Nanobody substitutions at an arginine-bearing strand of an Enterobacterales cupin

An arginine, flanked in sequence by tyrosine and tryptophan, marks the β-strand where this nanobody (VHH) is modelled against its target, a cupin from Enterobacterales. All structures and binding changes described here are computed, not measured.

Target sequence: MYRDIYFFDGRSVIRNFQDEYDNLVTFGFMVKGKYRWLAETTEHFRIYSGEAYFIIEGKRTLVQSGDEIIVPKNLTFEVEVTEHLDYRCFYD

Starting nanobody: QVQLQESGGGLVQAGGSLRLSCAASGGDFDINSMAWFRQAPGKAREFAAGISSDGGYTDYEDSVKGRFTISRDNAKNTMYLQMNSLKPEDTAVYYCAADTFYYVGQQRRADLYDYWGKGTQVTVSS

A model of the two together, with the target as the first chain:
Amino acid sequence: MYRDIYFFDGRSVIRNFQDEYDNLVTFGFMVKGKYRWLAETTEHFRIYSGEAYFIIEGKRTLVQSGDEIIVPKNLTFEVEVTEHLDYRCFYD
Amino acid sequence: QVQLQESGGGLVQAGGSLRLSCAASGGDFDINSMAWFRQAPGKAREFAAGISSDGGYTDYEDSVKGRFTISRDNAKNTMYLQMNSLKPEDTAVYYCAADTFYYVGQQRRADLYDYWGKGTQVTVSS
């Protein structure tokens, strides 16, 4: 079920849905740039297209199409998007 | 290292207006997101207003929306907060905050800003 759409600083957009088990699923898009974020819950990123580096606790990890990366709850992390990123995010 | 200096605070009667300024200096890098936070006596520091790097996106805490206007002049590295229709509840120390990253949906989180001013007191008498 479609829930809503949010625009952030003209550089990112998300579309939120509920899956068949009432879980939130985010379809997100981020343009090239640097982002800082707090994971309020564990965030499971699945990259559909694009390229970025996730910086989690100082460790820089490249992600590309088909990759997955998990950001643990209560961590501030950074994302350096080098090619416009199309992703899905799932939450615990 | 970036330094932030607030000015424009003071004592004003309820219904009055003040304009706060926050001048940024000393950094070798761009200031991206900027925001005003405020701390009333005995309370936690809370978000008041935020502004994007180009000034095109603004956000306001509900209790100040329609009364406060945030703006910035990037040529002067200065952010402003125009405060109209002031209420005694607006009495607080107002802090300028800044960051070098773009934020996604979390401009209201104080822990995501790297640089802070020392604050300026705003007192609104009834």

Numbering is sequential along each chain, not by an antibody scheme. That arginine, target Arg36, initially forms salt bridges with nanobody Asp99 and Asp114 in CDR3. This loop runs along target Lys34 to Leu38, while CDR2 reaches target Asp9. Each mutant is compared with the reference, the best nanobody so far, and is carried forward only where stated.

Tyr57→Leu in CDR2 with Tyr102→Phe in CDR3 weakens the modelled interaction. Tyr57 has no steady contact, whereas Tyr102 rests on target Arg11 and pairs its backbone with target Lys34. The mutant cannot be placed reliably, leaving the cause unclear.

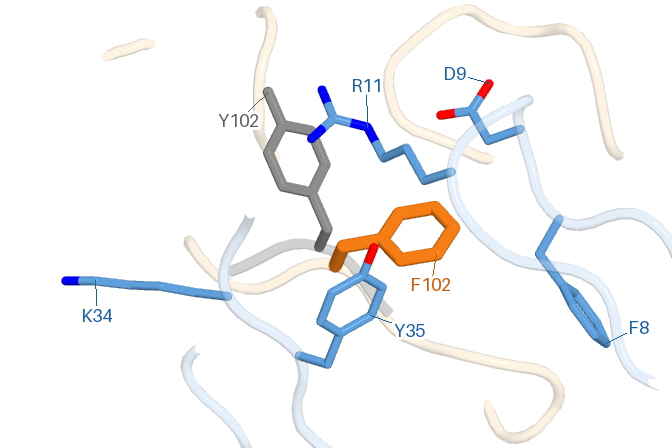
Tyr102→Phe near target Asp9, Arg11 and Lys34, with the old side chain gray, the new one orange and target residues blue. These views use one predicted model apiece and draw its polar contacts as dashes; the text counts only contacts that most of the models share.

Tyr102→Asn alone is predicted to be strongly deleterious. Again no dependable binding geometry emerges. The small amide probably cannot replace the ring lying against target Arg11.

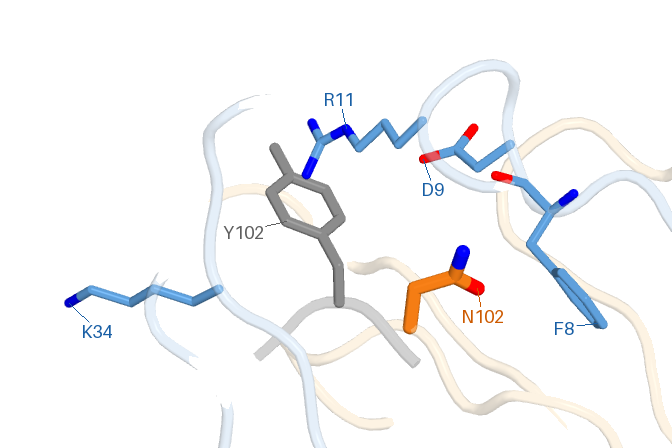
Tyr102→Asn near target Phe8, Asp9, Arg11 and Lys34.

With Ser52→His in CDR2 and Tyr103→Ile in CDR3, the modelled interaction gets much stronger, and this mutant becomes the reference. Position 52 trades a hydrogen bond to target Asp9 for packing against it. Tyr103 grazes target Phe8, Asp9 and Arg36, and isoleucine only the last. Nanobody Val104 gains a backbone hydrogen bond to target Trp37. CDR3 may sit better along the strand, but these modest changes hardly explain the gain or show which substitution supplies it.

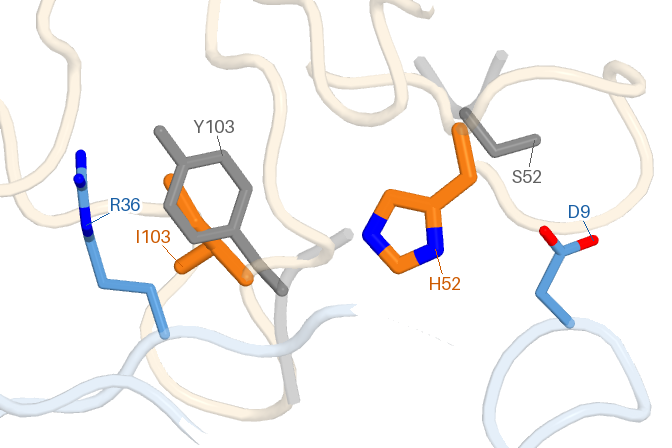
Ser52→His and Tyr103→Ile beside target Asp9 and Arg36.

On this background, Tyr102→Asn has a negative predicted effect. Asparagine retains backbone pairing with target Lys34 and Arg36 and packing on Tyr35, but loses tyrosine's hydrogen bond and packing with target Arg11. Side-chain reach appears to matter even with the backbone in place.

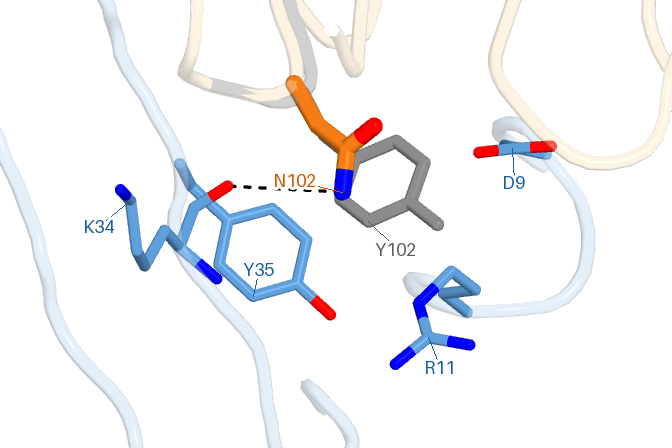
Tyr102→Asn beside target Asp9, Arg11, Lys34 and Tyr35.

The CDR3 pair Gln106→Tyr and Leu112→Ile underperforms in silico. Tyr106 hydrogen-bonds to target Glu40 but gives up glutamine's packing on target Trp37 and its bond to the Leu38 backbone. Ile112 packs against target Arg36 instead of bonding to it through the backbone. Either lost attachment to the strand could be responsible.

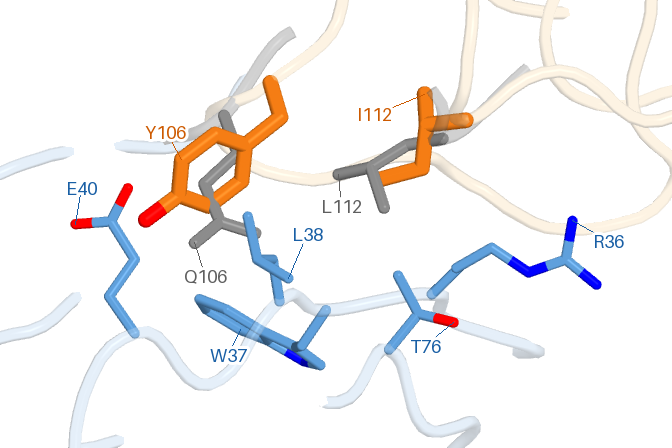
Gln106→Tyr and Leu112→Ile along target Arg36, Trp37, Leu38 and Glu40.

Combining Asp54→Asn in CDR2 with Leu112→Ile is predicted to be deleterious. Asn54 replaces a like-charge approach to target Asp9 with a hydrogen bond, which looks favorable. However, Ile112 shifts onto target Arg36 and Trp37, losing leucine's Thr76 contact and backbone bond to Arg36. Neither substitution is isolated.

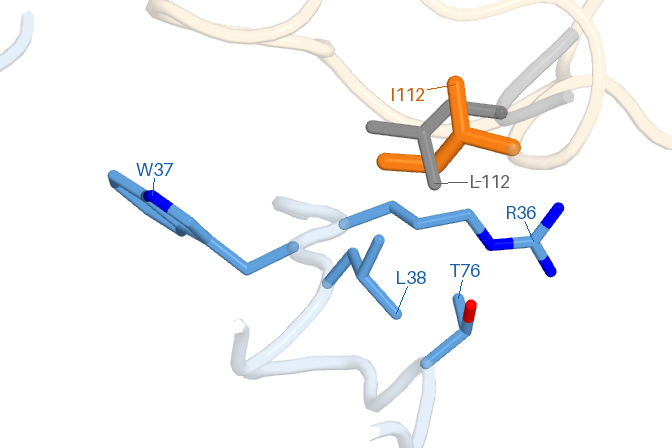
Leu112→Ile beside target Arg36, Trp37 and Thr76.

Asn32→Asp in CDR1 with Phe101→Trp in CDR3 outperforms in silico and becomes the reference. Position 32, previously without a steady partner, forms a salt bridge with target Arg11. The larger ring at 101 keeps target Lys34, Tyr35, Arg36 and Glu78 and also reaches Ile55. Nanobody Ser53 now hydrogen-bonds to target Arg11, while Tyr102 turns its hydrogen bond to target Asp9. Both charge pairing and broader packing may contribute.

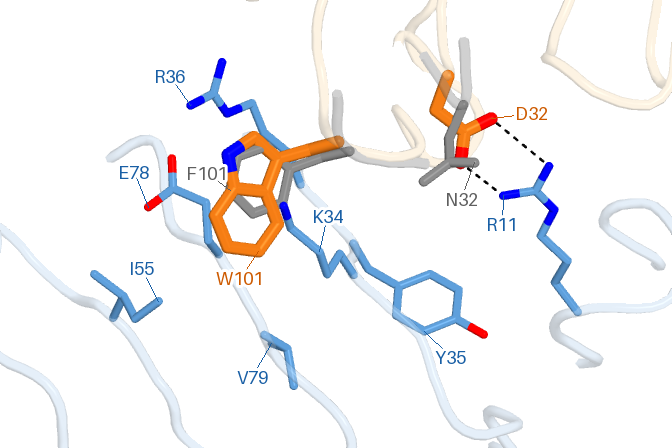
Asn32→Asp and Phe101→Trp with target Arg11, Arg36, Ile55 and Glu78.

The predicted effect of Ser33→Pro in CDR1 with Tyr102→Asn is strongly negative. Neither residue at 33 holds a contact. Asn102 still bonds to target Asp9 but no longer packs on Phe8, Asp9 or Arg11, and nanobody Ser53 and Asp54 lose their links to that arginine. This fits the earlier asparagine results, though proline may add strain.

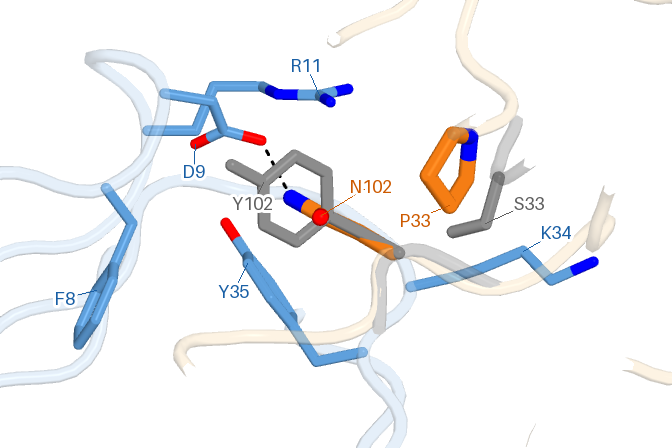
Ser33→Pro and Tyr102→Asn, with target Phe8, Asp9, Arg11 and Tyr35.

In CDR3, Thr100→Ile with Leu112→Ile is predicted to be neutral. Position 100 loses only a glancing contact with target Lys34. Ile112 here preserves both the backbone bond to target Arg36 and the Thr76 contact, adding packing on Arg36 and Trp37. Isoleucine thus seems tolerable at 112.

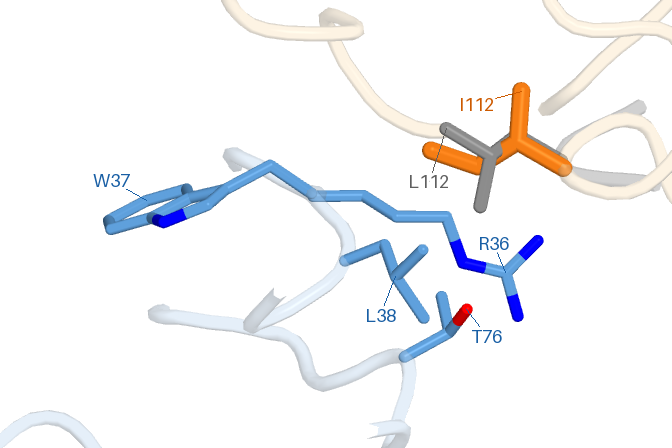
Leu112→Ile among target Arg36, Trp37, Leu38 and Thr76.

Ser53→Asp in CDR2 with Trp101→Glu makes the modelled interaction much weaker. Glu101 gains a salt bridge with target Arg36, but loses Ile55 and sits near the like-charged Glu78. Asp53 loses serine's hydrogen bond to target Arg11, and nanobody Asp54 loses its bridge there. An acid probably suits position 101 poorly, although the CDR2 changes may share the cost.

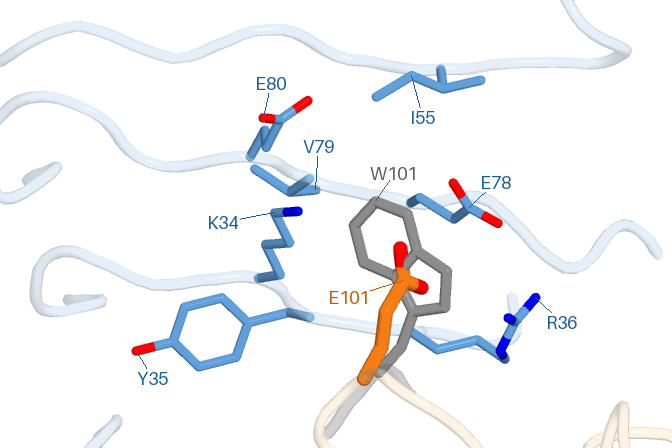
Trp101→Glu beside target Arg36, Ile55 and Glu78.

Asp99→Ser with Tyr102→Lys underperforms by a wide margin in silico. Ser99 reduces the salt bridge with target Arg36 to a hydrogen bond. Lys102 pairs with target Asp9 but leaves Phe8 and Arg11, and nanobody Asp32, Ser53 and Asp54 all lose their bonds to that arginine. Both target arginines lose partners, which plausibly outweighs the new bridge.

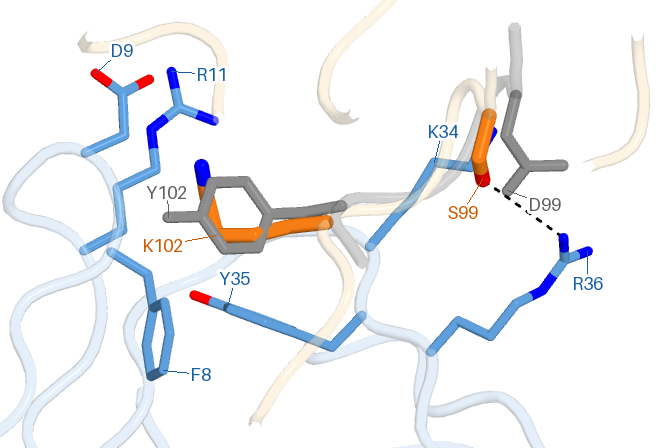
Asp99→Ser and Tyr102→Lys near target Asp9, Arg11 and Arg36.

For Tyr102→Phe with Gly105→Ala, both in CDR3, the predicted effect is strongly negative. Phenylalanine keeps the ring's packing and the backbone pairing, losing only the hydrogen bond to target Asp9. Ala105 presses on target Phe8, which glycine merely brushes. The hydroxyl may be important, or the loop may need glycine's flexibility.

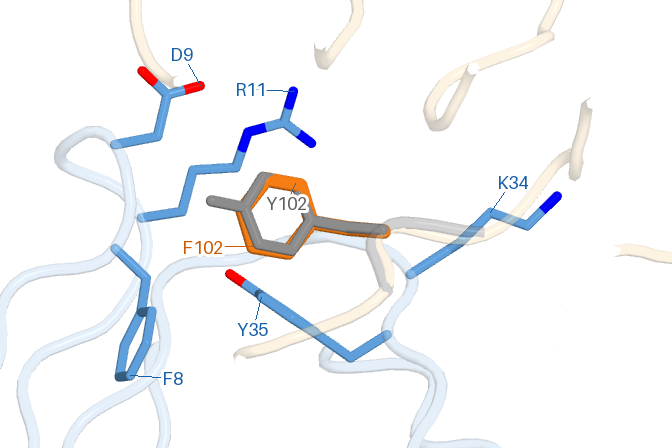
Tyr102→Phe among target Phe8, Asp9, Arg11 and Tyr35.

The modelled interaction gets weaker with Asp54→Asn and the CDR3 substitution Asp114→Glu. Asn54 hydrogen-bonds to target Asp9 but forfeits the bridge to Arg11, and nanobody Tyr102 loses its own bond to target Asp9. Glu114 keeps its charge yet no longer bridges to target Arg36, suggesting that side-chain length matters there.

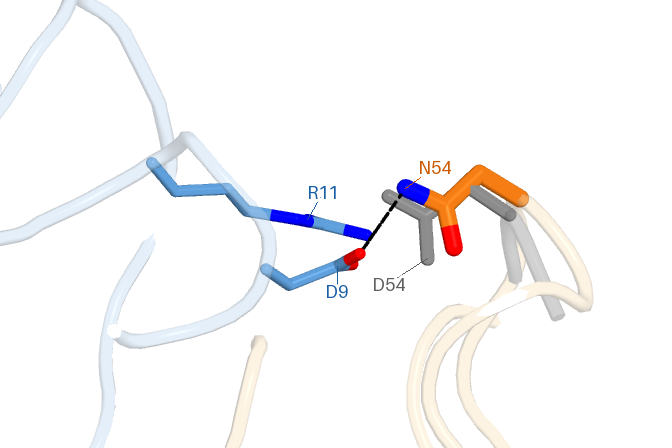
Asp54→Asn beside target Asp9 and Arg11.

Ser53→Glu leaves the modelled interaction essentially unchanged. Serine's hydrogen bond to target Arg11 gives way to a marginal contact, with no salt bridge. That bond appears dispensable, perhaps because nanobody Asp32 and Asp54 already engage the arginine.

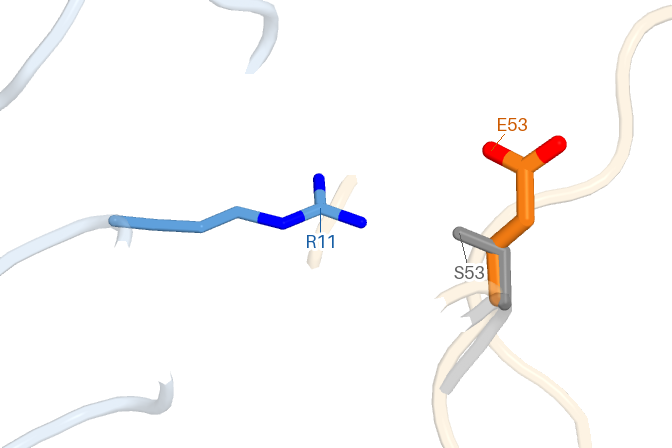
Ser53→Glu beside target Arg11.

Tyr102→Glu is predicted to be strongly deleterious. Glutamate bridges to target Arg11 but abandons Phe8 and puts negative charge beside Asp9, while nanobody Ser53 and Asp54 lose their bonds to the arginine. With opposite charges so close together, this patch seems to prefer a neutral, polar ring.

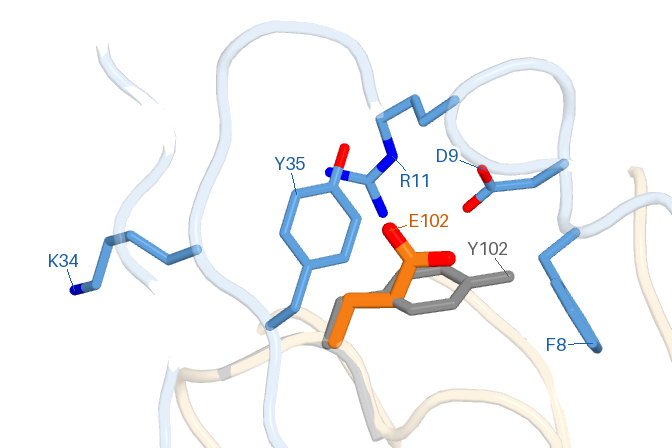
Tyr102→Glu among target Phe8, Asp9 and Arg11.

Pairing Tyr102→Asn with Val104→Tyr in CDR3 greatly weakens the modelled interaction. Asn102 again loses packing on target Phe8 and Asp9. Val104 nestles against target Phe8, Tyr35 and Trp37 and pairs its backbone with Arg36, whereas Tyr104 only lies against target Asp9. It may be too bulky, though asparagine is already unfavorable alone.

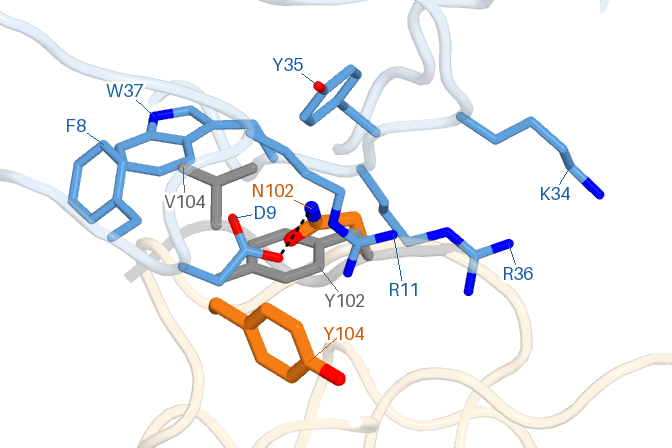
Tyr102→Asn and Val104→Tyr near target Phe8, Asp9, Tyr35 and Trp37.

Asp54→Glu with Trp101→Phe has a neutral predicted effect. Glu54 withdraws from both the repulsive target Asp9 and the attractive Arg11, changes that may cancel. Phe101 loses only target Ile55. Phenylalanine therefore seems adequate, hinting that Asp32 contributes to the earlier gain.

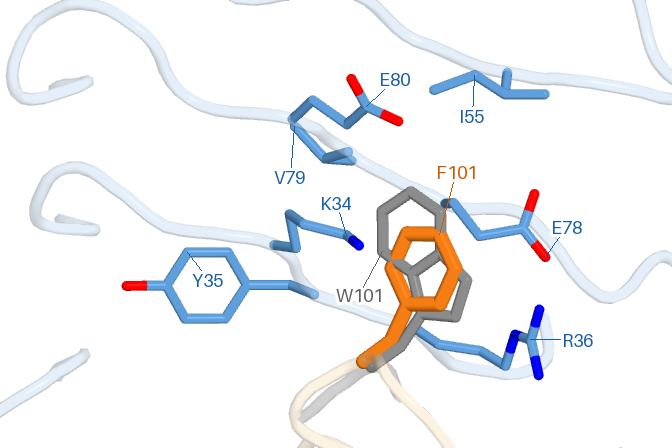
Trp101→Phe beside target Lys34, Arg36, Ile55 and Glu78.

Trp101→Tyr with Val104→Pro underperforms in silico. Tyr101 exchanges target Ile55 for packing and a hydrogen bond with Glu80. Proline, lacking an amide hydrogen, loses valine's backbone pairing with target Arg36 as well as its Tyr35 contact, and nanobody Gln106 detaches from target Leu38. Broken strand pairing is the likelier cause, though it is not isolated.

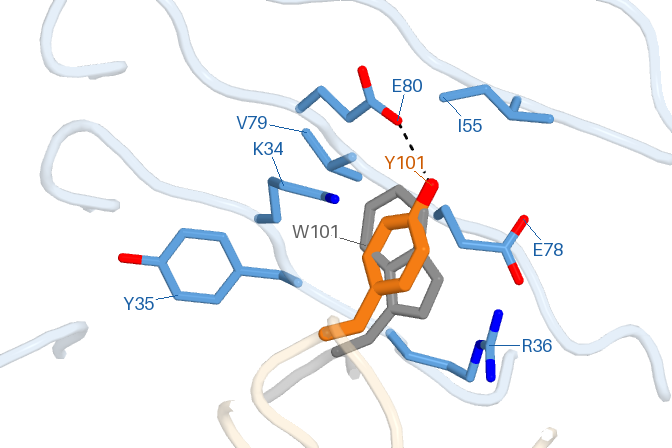
Trp101→Tyr beside target Ile55, Glu78 and Glu80.

Tyr57→His is predicted to be beneficial and becomes the reference. Tyrosine bonds to target Asp9 only through its backbone. Histidine keeps that bond and adds another hydrogen bond and packing, probably because its compact ring presents a donor within the carboxylate's reach.

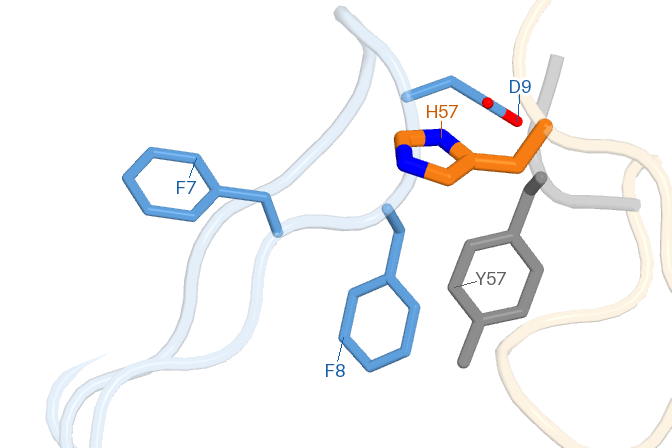
Tyr57→His near target Phe7, Phe8 and Asp9.

The best design overall carries Asn32→Asp, Ser52→His, Tyr57→His, Phe101→Trp and Tyr103→Ile. Its interface is modelled with confidence, and its predicted binding is much stronger than that of the starting nanobody.

Final nanobody: QVQLQESGGGLVQAGGSLRLSCAASGGDFDIDSMAWFRQAPGKAREFAAGIHSDGGHTDYEDSVKGRFTISRDNAKNTMYLQMNSLKPEDTAVYYCAADTWYIVGQQRRADLYDYWGKGTQVTVSS

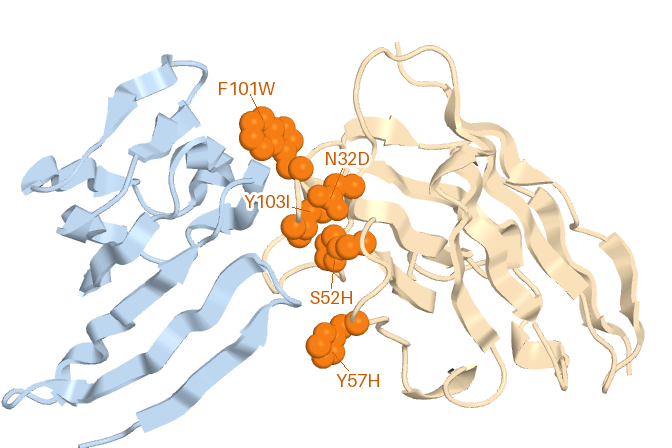
The final complex, with the target pale blue, the nanobody pale orange and side chains that differ from the start as orange spheres.

The predictions favor a CDR3 that pairs its backbone with target Lys34 and Arg36 through positions 102 and 104. Tyrosine at 102 has the clearest support, spanning target Phe8, Asp9, Arg11 and Tyr35. The favored designs also have a large aromatic at 101, valine at 104, glutamine at 106 and leucine or isoleucine at 112. Aspartates at 99 and 114 meet target Arg36, those at 32 and 54 meet target Arg11, and histidine at 57 engages target Asp9. His52 and Ile103 are favored as a pair.

The predictions argue against shortening or charging position 102 and, less directly, against an acid at 101, proline or bulk at 104, and losing the bridges to target Arg36. A new salt bridge appears to be a poor trade for a well-seated aromatic ring.